# Mutating a nanobody against an orphan protein from Pseudoalteromonas

The target is an orphan protein from Pseudoalteromonas, possibly a single domain of it: MLSKYVSALAMCGLLVLSPFTYADLSSVPKPDNLDIRMQLDDEYPMILTGFVRLNAQQVLNFYFDKLGDPTNMVEEIGRQTLFFKQSNETIKISVYQQNDWTEISIMVTQ

The starting nanobody, numbered sequentially along its chain: QVQLQESGGGLVQAGGSLRLSCATSTHLSSLKRIAWFRQAPGKEREFVAVLLLRVGYTDYANSVKNRFTISRDNAKNTVYLQMNSLKPEDTAVYYCAALGNGNSRDPNRPGANWGQGTQVTVSS

A model of the two together, with the target as the first chain:
């Protein structure tokens, strides 16, 4: 007997469309050819780490172009961290140049 | 809209220094970015330096790095370009611009508010 009907559960699909929330890290701008080494984006905090063949200044300018002006910027030895606020999310982007490679770490929190 | 007025240009010998001023009609705290561009005869306008006013980040064209310094005085609503070790290749009309989001290095970006420019001439 065929009774494998997933009958009528179509009604649970329409809960809420409130989110201007950031759905996952794939929507955060990333430079071309970013070699992603870790990505955890199932729930907050969402985290991505990768490496790119750009110097730190090129990476910073990329994010200023794509995300505008950060709300805060912190510089430590060799590491620059940008903070952006979008809706109810904070986007933290750490930029650390290692010779010809620059490490980019993105964290999105709510 | 914000009005910008450059000053401080002039004739200077190679190796000399000048400081350009960009006076703004509004408080600097209401602006996002101030950039300097320049245009030499027969060339397109090119990026020189930018200051992101909220966080104090600065960036420079490679040709002027370590010779030019962009800075600000909030009390005077003025952004400066200190130009040291000037070369004949620095001869140009220098413009300041108030910029929004986007590529600060693009001289053709829409929405920039430009000053009228000040001439810098570096004699050999």
């Amino acid at each position: 007997m065929l009774s494998k009907y997933v009958s009528a559960l179509a009604m649970c699909g329409l809960l809420v469309l409130s989110p201007f929330t950031y759905a996952d890290l794939s929507s955060v701008p990333k430079p071309d050819n970013l070699d992603i080494r870790m990505q955890l984006d199932d729930e907050y905090p969402m985290i991505l780490t990768g490496f790119v063949r750009l110097n730190a200044q090129q990476v910073l300018n990329f994010y200023f172009d794509k995300l505008g002006d950060p709300t805060n910027m912190v510089e430590e030895i060799g590491r620059q961290t940008l903070f952006f606020k979008q809706s109810n999310e904070t986007i933290k982007i750490s930029v650390y140049q290692q010779n010809d490679w620059t490490e980019i770490s993105i964290m999105v929190t709510q | 809209q914000v009005q910008l007025q450059e000053s401080g240009g002039g004739l200077v010998q190679a190796g000399g220094s000048l400081r350009l001023s960009c006076a703004t009609s509004t408080h600097l705290s209401s602006l996002k970015r101030i950039a300097w561009f320049r245009q030499a005869p027969g060339k397109e306008r090119e990026f020189v330096a930018v200051l992101l006013l909220r966080v104090g980040y600065t960036d420079y064209a490679n040709s002027v790095k370590n010779r030019f310094t962009i800075s600000r005085d909030n009390a005077k609503n003025t952004v400066y370009l200190q130009m040291n070790s000037l070369k004949p290749e620095d001869t140009a009309v220098y413009y300041c611009a108030a910029l929004g989001n986007g590529n600060s290095r693009d001289p053709n970006r829409p929405g920039a508010n430009w000053g009228q420019g000040t001439q810098v001439t570096v004699s050999s």

All structures and effects on binding described here come from a prediction model, and none from a laboratory test.

## 1. R33T

What happens when Arg33, in the binder's CDR1, becomes threonine? Predicted affinity is far lower than for the starting design, which remains the baseline. Arg33 packs against the target's loop residue Asp69, forms a salt bridge with it, and hydrogen-bonds to the backbone of target Phe64. Threonine is short and uncharged, so it probably cannot span these two points, and the model finds no reliable placement for the mutant.

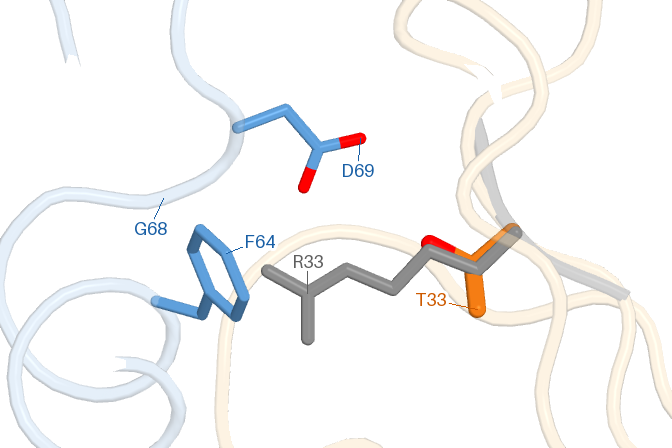
R33T laid onto the baseline's pose near target Phe64, Gly68 and Asp69, with the old side chain gray, the new one orange and the target's residues blue. These views use one predicted model apiece and draw its polar contacts as dashes; a bond that most other predictions lack is treated as absent in the text.

## 2. G102L

How does leucine fare in place of Gly102 in CDR3? The mutant is much less likely to bind, by the model, and is set aside. Gly102 only grazes Phe64 and Asp65 on the target's helix, and with leucine there the complex becomes uncertain. The position may lack room for a side chain, or the loop may need a backbone shape that glycine adopts most easily.

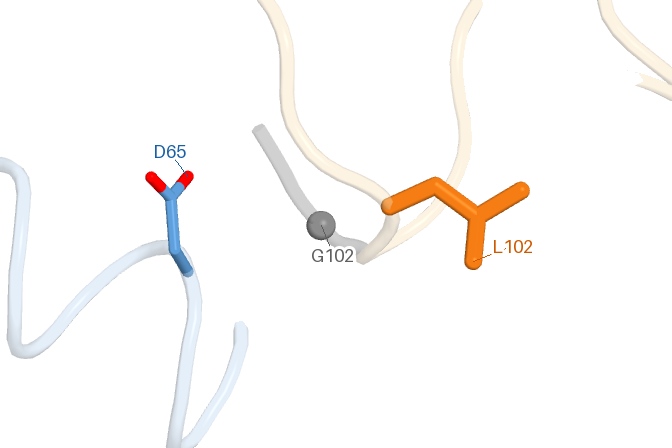
G102L beside target Asp65.

## 3. G102R

What about arginine at the same position? G102R is computed to be strongly unfavorable. A positive charge could in principle pair with target Asp65, but no dependable binding mode emerges. With a hydrophobic and a charged replacement faring alike, size or backbone geometry seems the likelier problem.

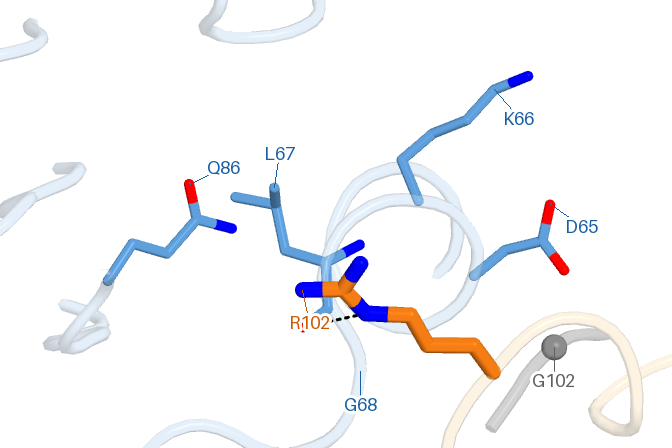
G102R with target Asp65, Lys66, Leu67, Gly68 and Gln86.

## 4. N103G

What follows from changing the next CDR3 residue, Asn103, to glycine? The mutant is predicted to bind far more weakly, so Asn103 stays. Its backbone hydrogen-bonds to target Asp65. Glycine could offer the same backbone atoms, so that contact alone does not explain why the model can no longer place the binder. Two consecutive glycines may leave the loop too flexible.

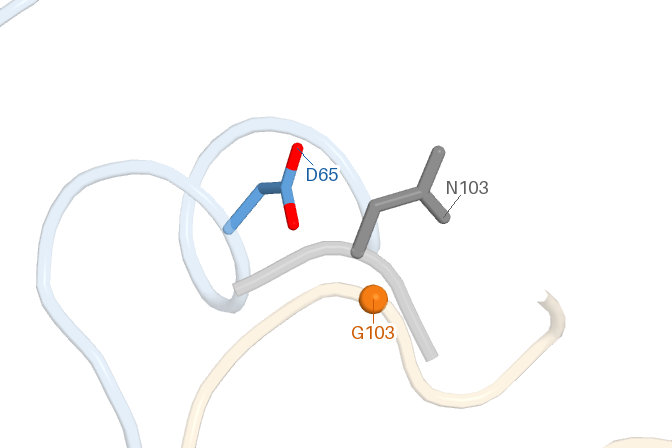
N103G next to target Asp65.

## 5. L52K

How does the design respond to lysine in place of Leu52 in CDR2? Predicted affinity is lower, and the mutation is dropped. Leu52 rests against target Phe64 and Asp69, whereas the mutant has no well-defined position on the target. Although the aspartate might seem to invite a positive charge, a compact hydrophobic side chain probably suits the neighboring aromatic ring better.

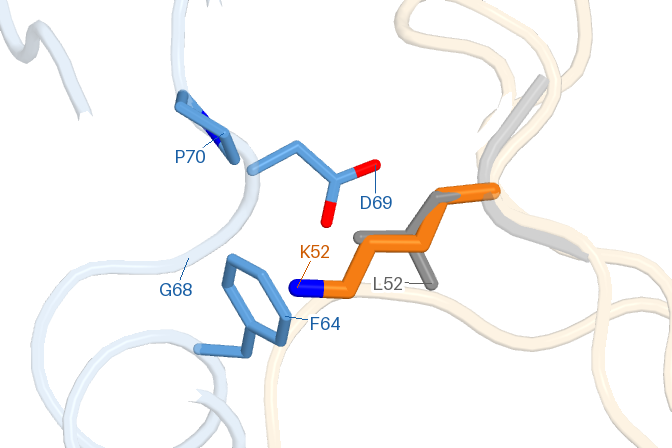
L52K laid onto the baseline's pose, with target Phe64, Gly68, Asp69 and Pro70.

## 6. D59T and N101L

What do D59T in CDR2 and N101L in CDR3 do together? The pair is computed to be unfavorable and is not kept. Binder Asp59 packs on target Gln57 and hydrogen-bonds to both Gln57 and Asn61, while threonine retains only the bond to Gln57. Leu101 lies against target Gly68 just as Asn101 does, but the backbone bond from binder Asn103 to target Asp65 disappears. The thinner polar network may account for the result, though neither mutation can be singled out.

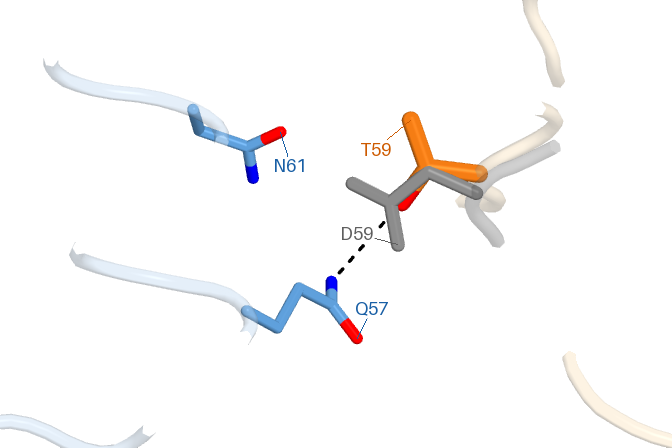
D59T with target Gln57 and Asn61.

## 7. S104Q

What is the effect of glutamine at Ser104 in CDR3? The mutant is less likely to bind, by the model, so the baseline is unchanged. Serine has no consistent contact with the target, and glutamine adds a hydrogen bond to target Asn61. The contacts therefore do not explain the decline. One possibility is that the bond fails to repay the cost of immobilizing a flexible side chain and stripping away its water.

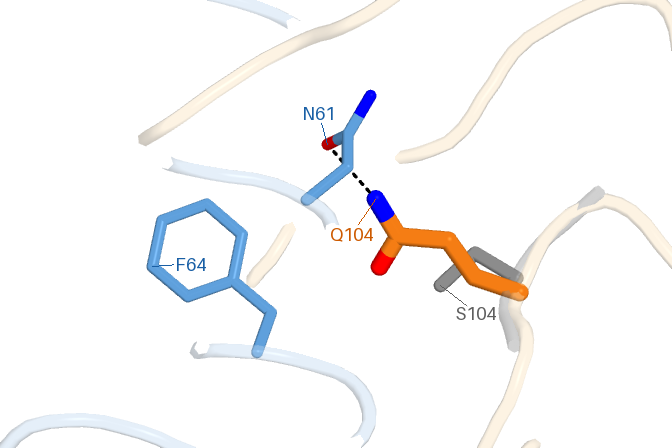
S104Q near target Asn61 and Phe64.

## 8. R54W and Y57T

How does CDR2 take R54W combined with Y57T? Predicted affinity is much lower, and both are discarded. Binder Arg54 leans on Thr71 in a target strand, while binder Tyr57 covers the hydrophobic group of target Leu60, Phe64 and Met73. Threonine is probably too small to cover that patch, and tryptophan may fit poorly beside the strand. Either could be why the model settles on no clear complex.

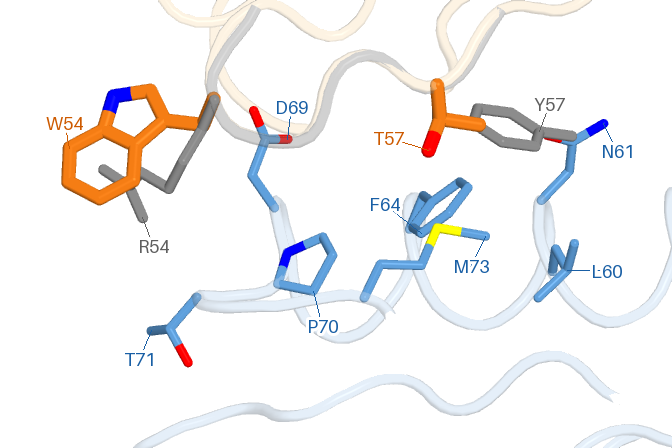
R54W and Y57T laid onto the baseline's pose, with target residues including Leu60, Phe64, Thr71 and Met73.

## 9. V55N and N101R

Where does pairing V55N in CDR2 with N101R in CDR3 lead? This mutant is predicted to bind much more weakly and goes no further. Binder Val55 nestles against target Pro70, Asn72 and Met73, and binder Asn101 touches target Gly68. With both changed, the docking is unreliable. A polar amide plausibly suits proline and methionine less well than valine does, but the bulky new arginine could also be responsible.

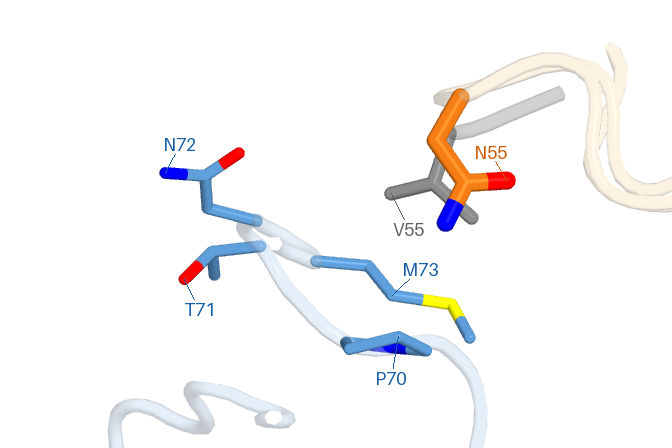
V55N laid onto the baseline's pose, with target Pro70, Thr71, Asn72 and Met73.

## 10. L52R

What does arginine do in place of the binder's Leu52? L52R is computed to be highly unfavorable, and leucine stays. As with lysine, the packing on target Phe64 and Asp69 gives way to an uncertain complex. Both results suggest that a long, charged side chain is ill suited here, perhaps partly because binder Arg33 already pairs with Asp69.

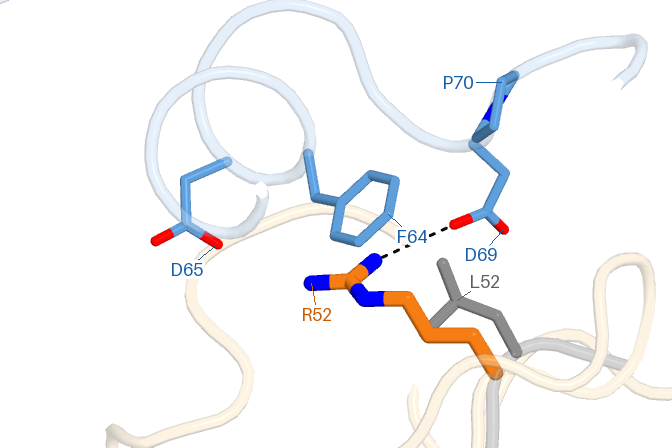
L52R among target Phe64, Asp65, Asp69 and Pro70.

## 11. S104F

How does phenylalanine fare at Ser104 in CDR3? The mutant is predicted to bind more tightly and becomes the baseline. Where serine makes no lasting contact, the ring packs on target Asn61 and Phe64, although binder Asn101 loses its touch on target Gly68. Set beside the glutamine mutant, this suggests that covering this face of the helix with an aromatic ring is worth more than adding a hydrogen bond to it.

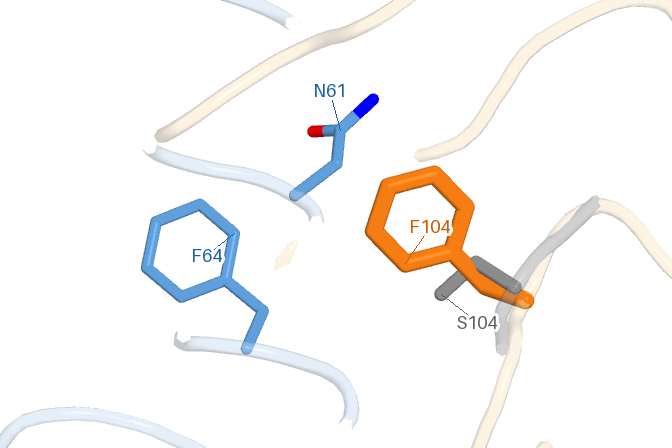
S104F with target Asn61 and Phe64.

## 12. K32Y

What comes of replacing Lys32 in CDR1 with tyrosine? Predicted affinity is lower than for the new baseline, so lysine is retained. Lys32 only brushes target Asp69, whereas tyrosine packs on it and hydrogen-bonds to its backbone. Across the interface, however, binder Phe104 no longer packs on target Asn61. The local gain may shift the binder at the expense of that contact, and removing a positive charge near Asp69 may also matter.

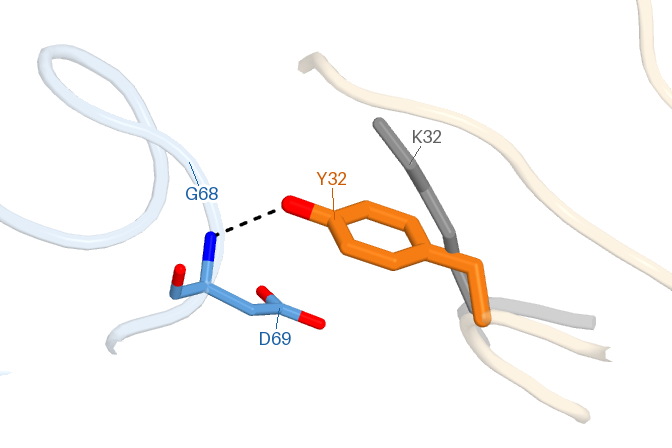
K32Y near target Gly68 and Asp69.

## 13. D106S and R109Q

What happens when CDR3 takes both D106S and R109Q? The mutant is more likely to bind, by the model, and both mutations are carried forward. Neither position touches the target consistently before or after, so contacts offer no explanation. Exchanging two opposite charges for neutral polar groups may alter the loop's preferred shape, but the contribution of each is unknown.

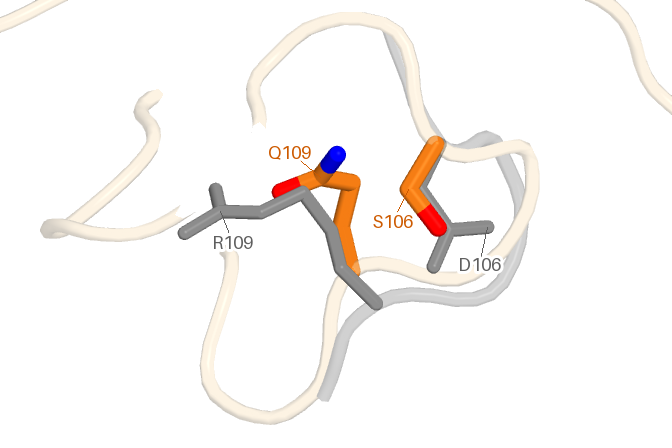
D106S and R109Q, with no target residue close enough to be drawn.

## 14. D59Y

How does tyrosine do in place of Asp59 in CDR2? Predicted affinity is higher, and this mutant takes over as the baseline. Tyrosine gives up the aspartate's hydrogen bonds to target Gln57 and Asn61 but still packs on Gln57. Meanwhile binder Arg105 gains a salt bridge to target Asp65, and binder Asn103 loses its backbone bond to that residue. The gain may come from the broad ring resting on Gln57, from the new charge pair, or from both.

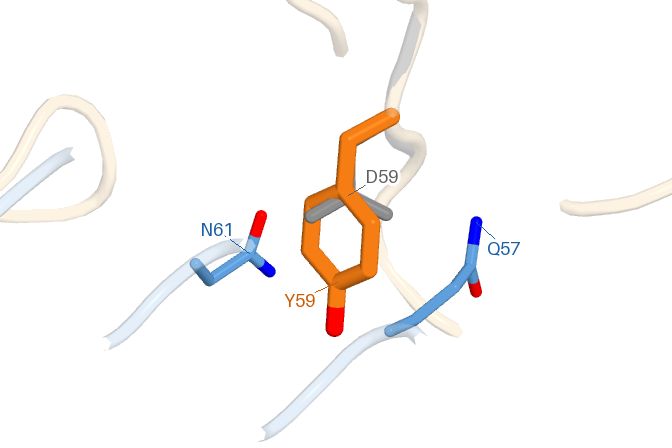
D59Y with target Gln57 and Asn61.

## 15. Y59N

What if that tyrosine becomes asparagine? The mutant is predicted to bind far more weakly, and Tyr59 remains. Asparagine hydrogen-bonds to target Gln57 instead of packing on it. The backbone bond from binder Asn103 to target Asp65 returns, and the salt bridge from binder Arg105 vanishes. This near reversal of the previous step supports the inference that ring packing and the salt bridge together outweigh those hydrogen bonds.

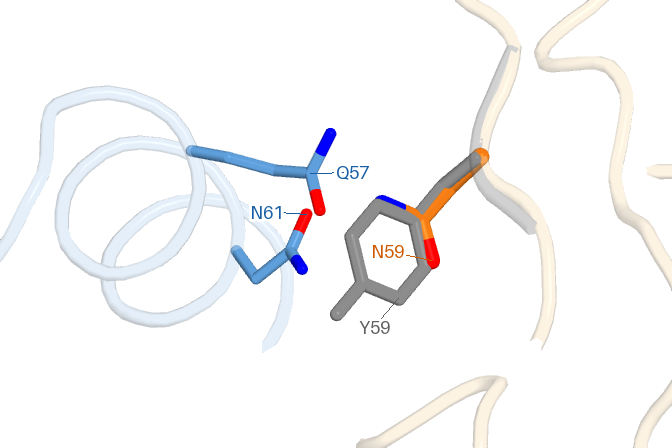
Y59N with target Gln57 and Asn61.

## 16. Y57D and G102N

What is the joint effect of Y57D in CDR2 and G102N in CDR3? The combination is computed to be strongly unfavorable, leaving the baseline as it is. Binder Tyr57 by now hydrogen-bonds to target Asn61 and packs on Phe64 and Met73, and Gly102 still skims target Phe64 and Asp65. The mutant cannot be placed with confidence. Aspartate brings a charge to a hydrophobic patch, and asparagine adds bulk where leucine and arginine fared poorly, so either could be the cause.

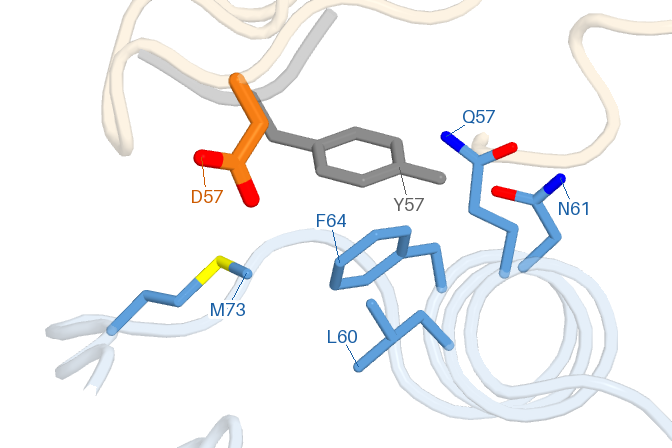
Y57D laid onto the baseline's pose, with target Gln57, Leu60, Asn61, Phe64 and Met73.

## 17. R33L

How does leucine serve in place of Arg33 in CDR1? The mutant is far less likely to bind, by the model, and is not adopted. Leucine could supply some packing, but its side chain can form neither the salt bridge to target Asp69 nor the hydrogen bond to the backbone of target Phe64. No trustworthy complex results, which suggests that arginine's charged tip matters.

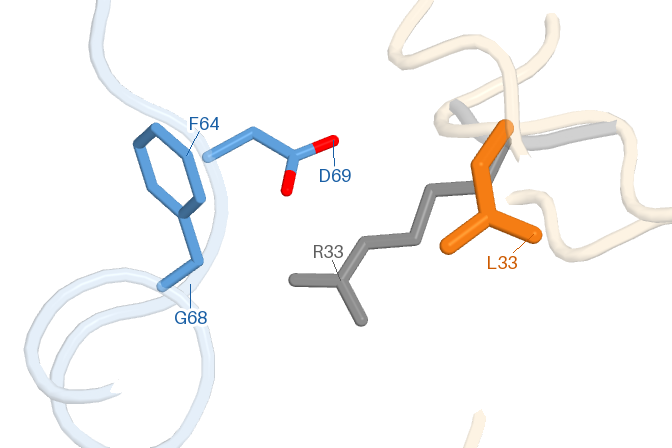
R33L laid onto the baseline's pose, with target Phe64, Gly68 and Asp69.

## 18. L52F and Y57R

What do L52F and Y57R do together in CDR2? Predicted affinity is far lower, so neither is kept. In the baseline both positions press on target Phe64, with Leu52 also contacting Asp69 and Tyr57 reaching Asn61 and Met73. The mutant's binding mode is unresolved. Phenylalanine may crowd the space that leucine fills, and arginine may be a poor substitute for a ring on a hydrophobic surface, but the two effects cannot be separated.

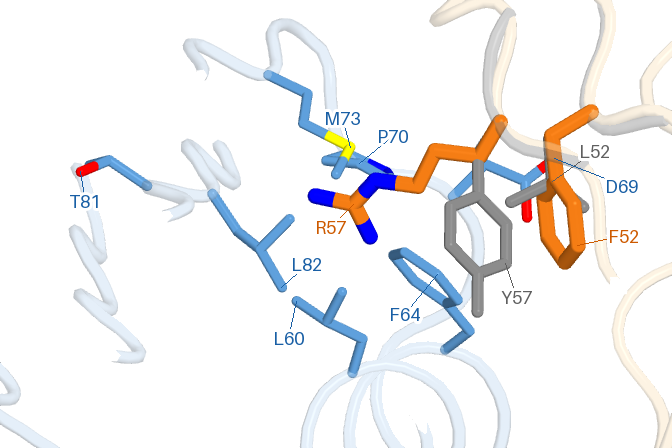
L52F and Y57R laid onto the baseline's pose, with target residues including Leu60, Phe64, Asp69 and Met73.

## 19. R33H

What about histidine at the binder's Arg33? R33H is predicted to bind much more weakly, and the baseline stands. Histidine can donate a hydrogen bond, but it is shorter than arginine and mostly uncharged at neutral pH. As with threonine and leucine, the model finds no convincing fit, probably because linking target Asp69 to the Phe64 backbone takes both reach and charge.

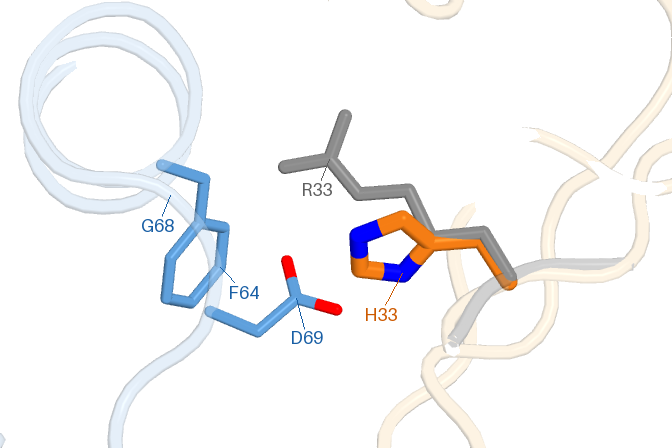
R33H laid onto the baseline's pose, with target Phe64, Gly68 and Asp69.

## The final design and what the target wants

The best design overall is the mutant from step 14, which carries D59Y, S104F, D106S and R109Q: QVQLQESGGGLVQAGGSLRLSCATSTHLSSLKRIAWFRQAPGKEREFVAVLLLRVGYTYYANSVKNRFTISRDNAKNTVYLQMNSLKPEDTAVYYCAALGNGNFRSPNQPGANWGQGTQVTVSS

It is predicted to bind far more tightly than the starting nanobody, and the model is confident of its interface.

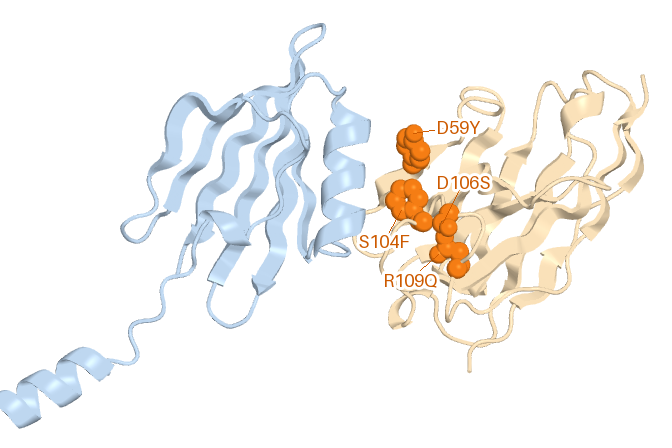
The whole final complex, with the target pale blue, the binder pale orange and the side chains that differ from the start as orange spheres.

The predictions favor a binder that surrounds target Phe64 with hydrophobic and aromatic side chains: leucine at binder position 52, tyrosine at 57 and phenylalanine at 104. The latter two also engage target Asn61, and Tyr57 extends to Met73. Binder Val55 and Arg54 continue the packing along target Pro70 to Met73, and Tyr59 rests on target Gln57. The evidence for positions 54, 55 and 57 is less direct, since they change only in paired mutations.

The model also favors an arginine for each of the target's two interface aspartates. Binder Arg33 pairs with Asp69 while bonding to the Phe64 backbone, and none of its three replacements comes close. Binder Arg105 pairs with Asp65, against which Asn103 packs. Away from the target, Ser106 and Gln109 are favored as a pair.

The predictions argue against positive charge at binder position 52, a bulky side chain at Gly102, glycine at 103 and tyrosine at 32. They also caution against treating a new hydrogen bond as progress in itself: at positions 59 and 104, an aromatic ring that packs on the target's helix is computed to do better than an amide that bonds to it.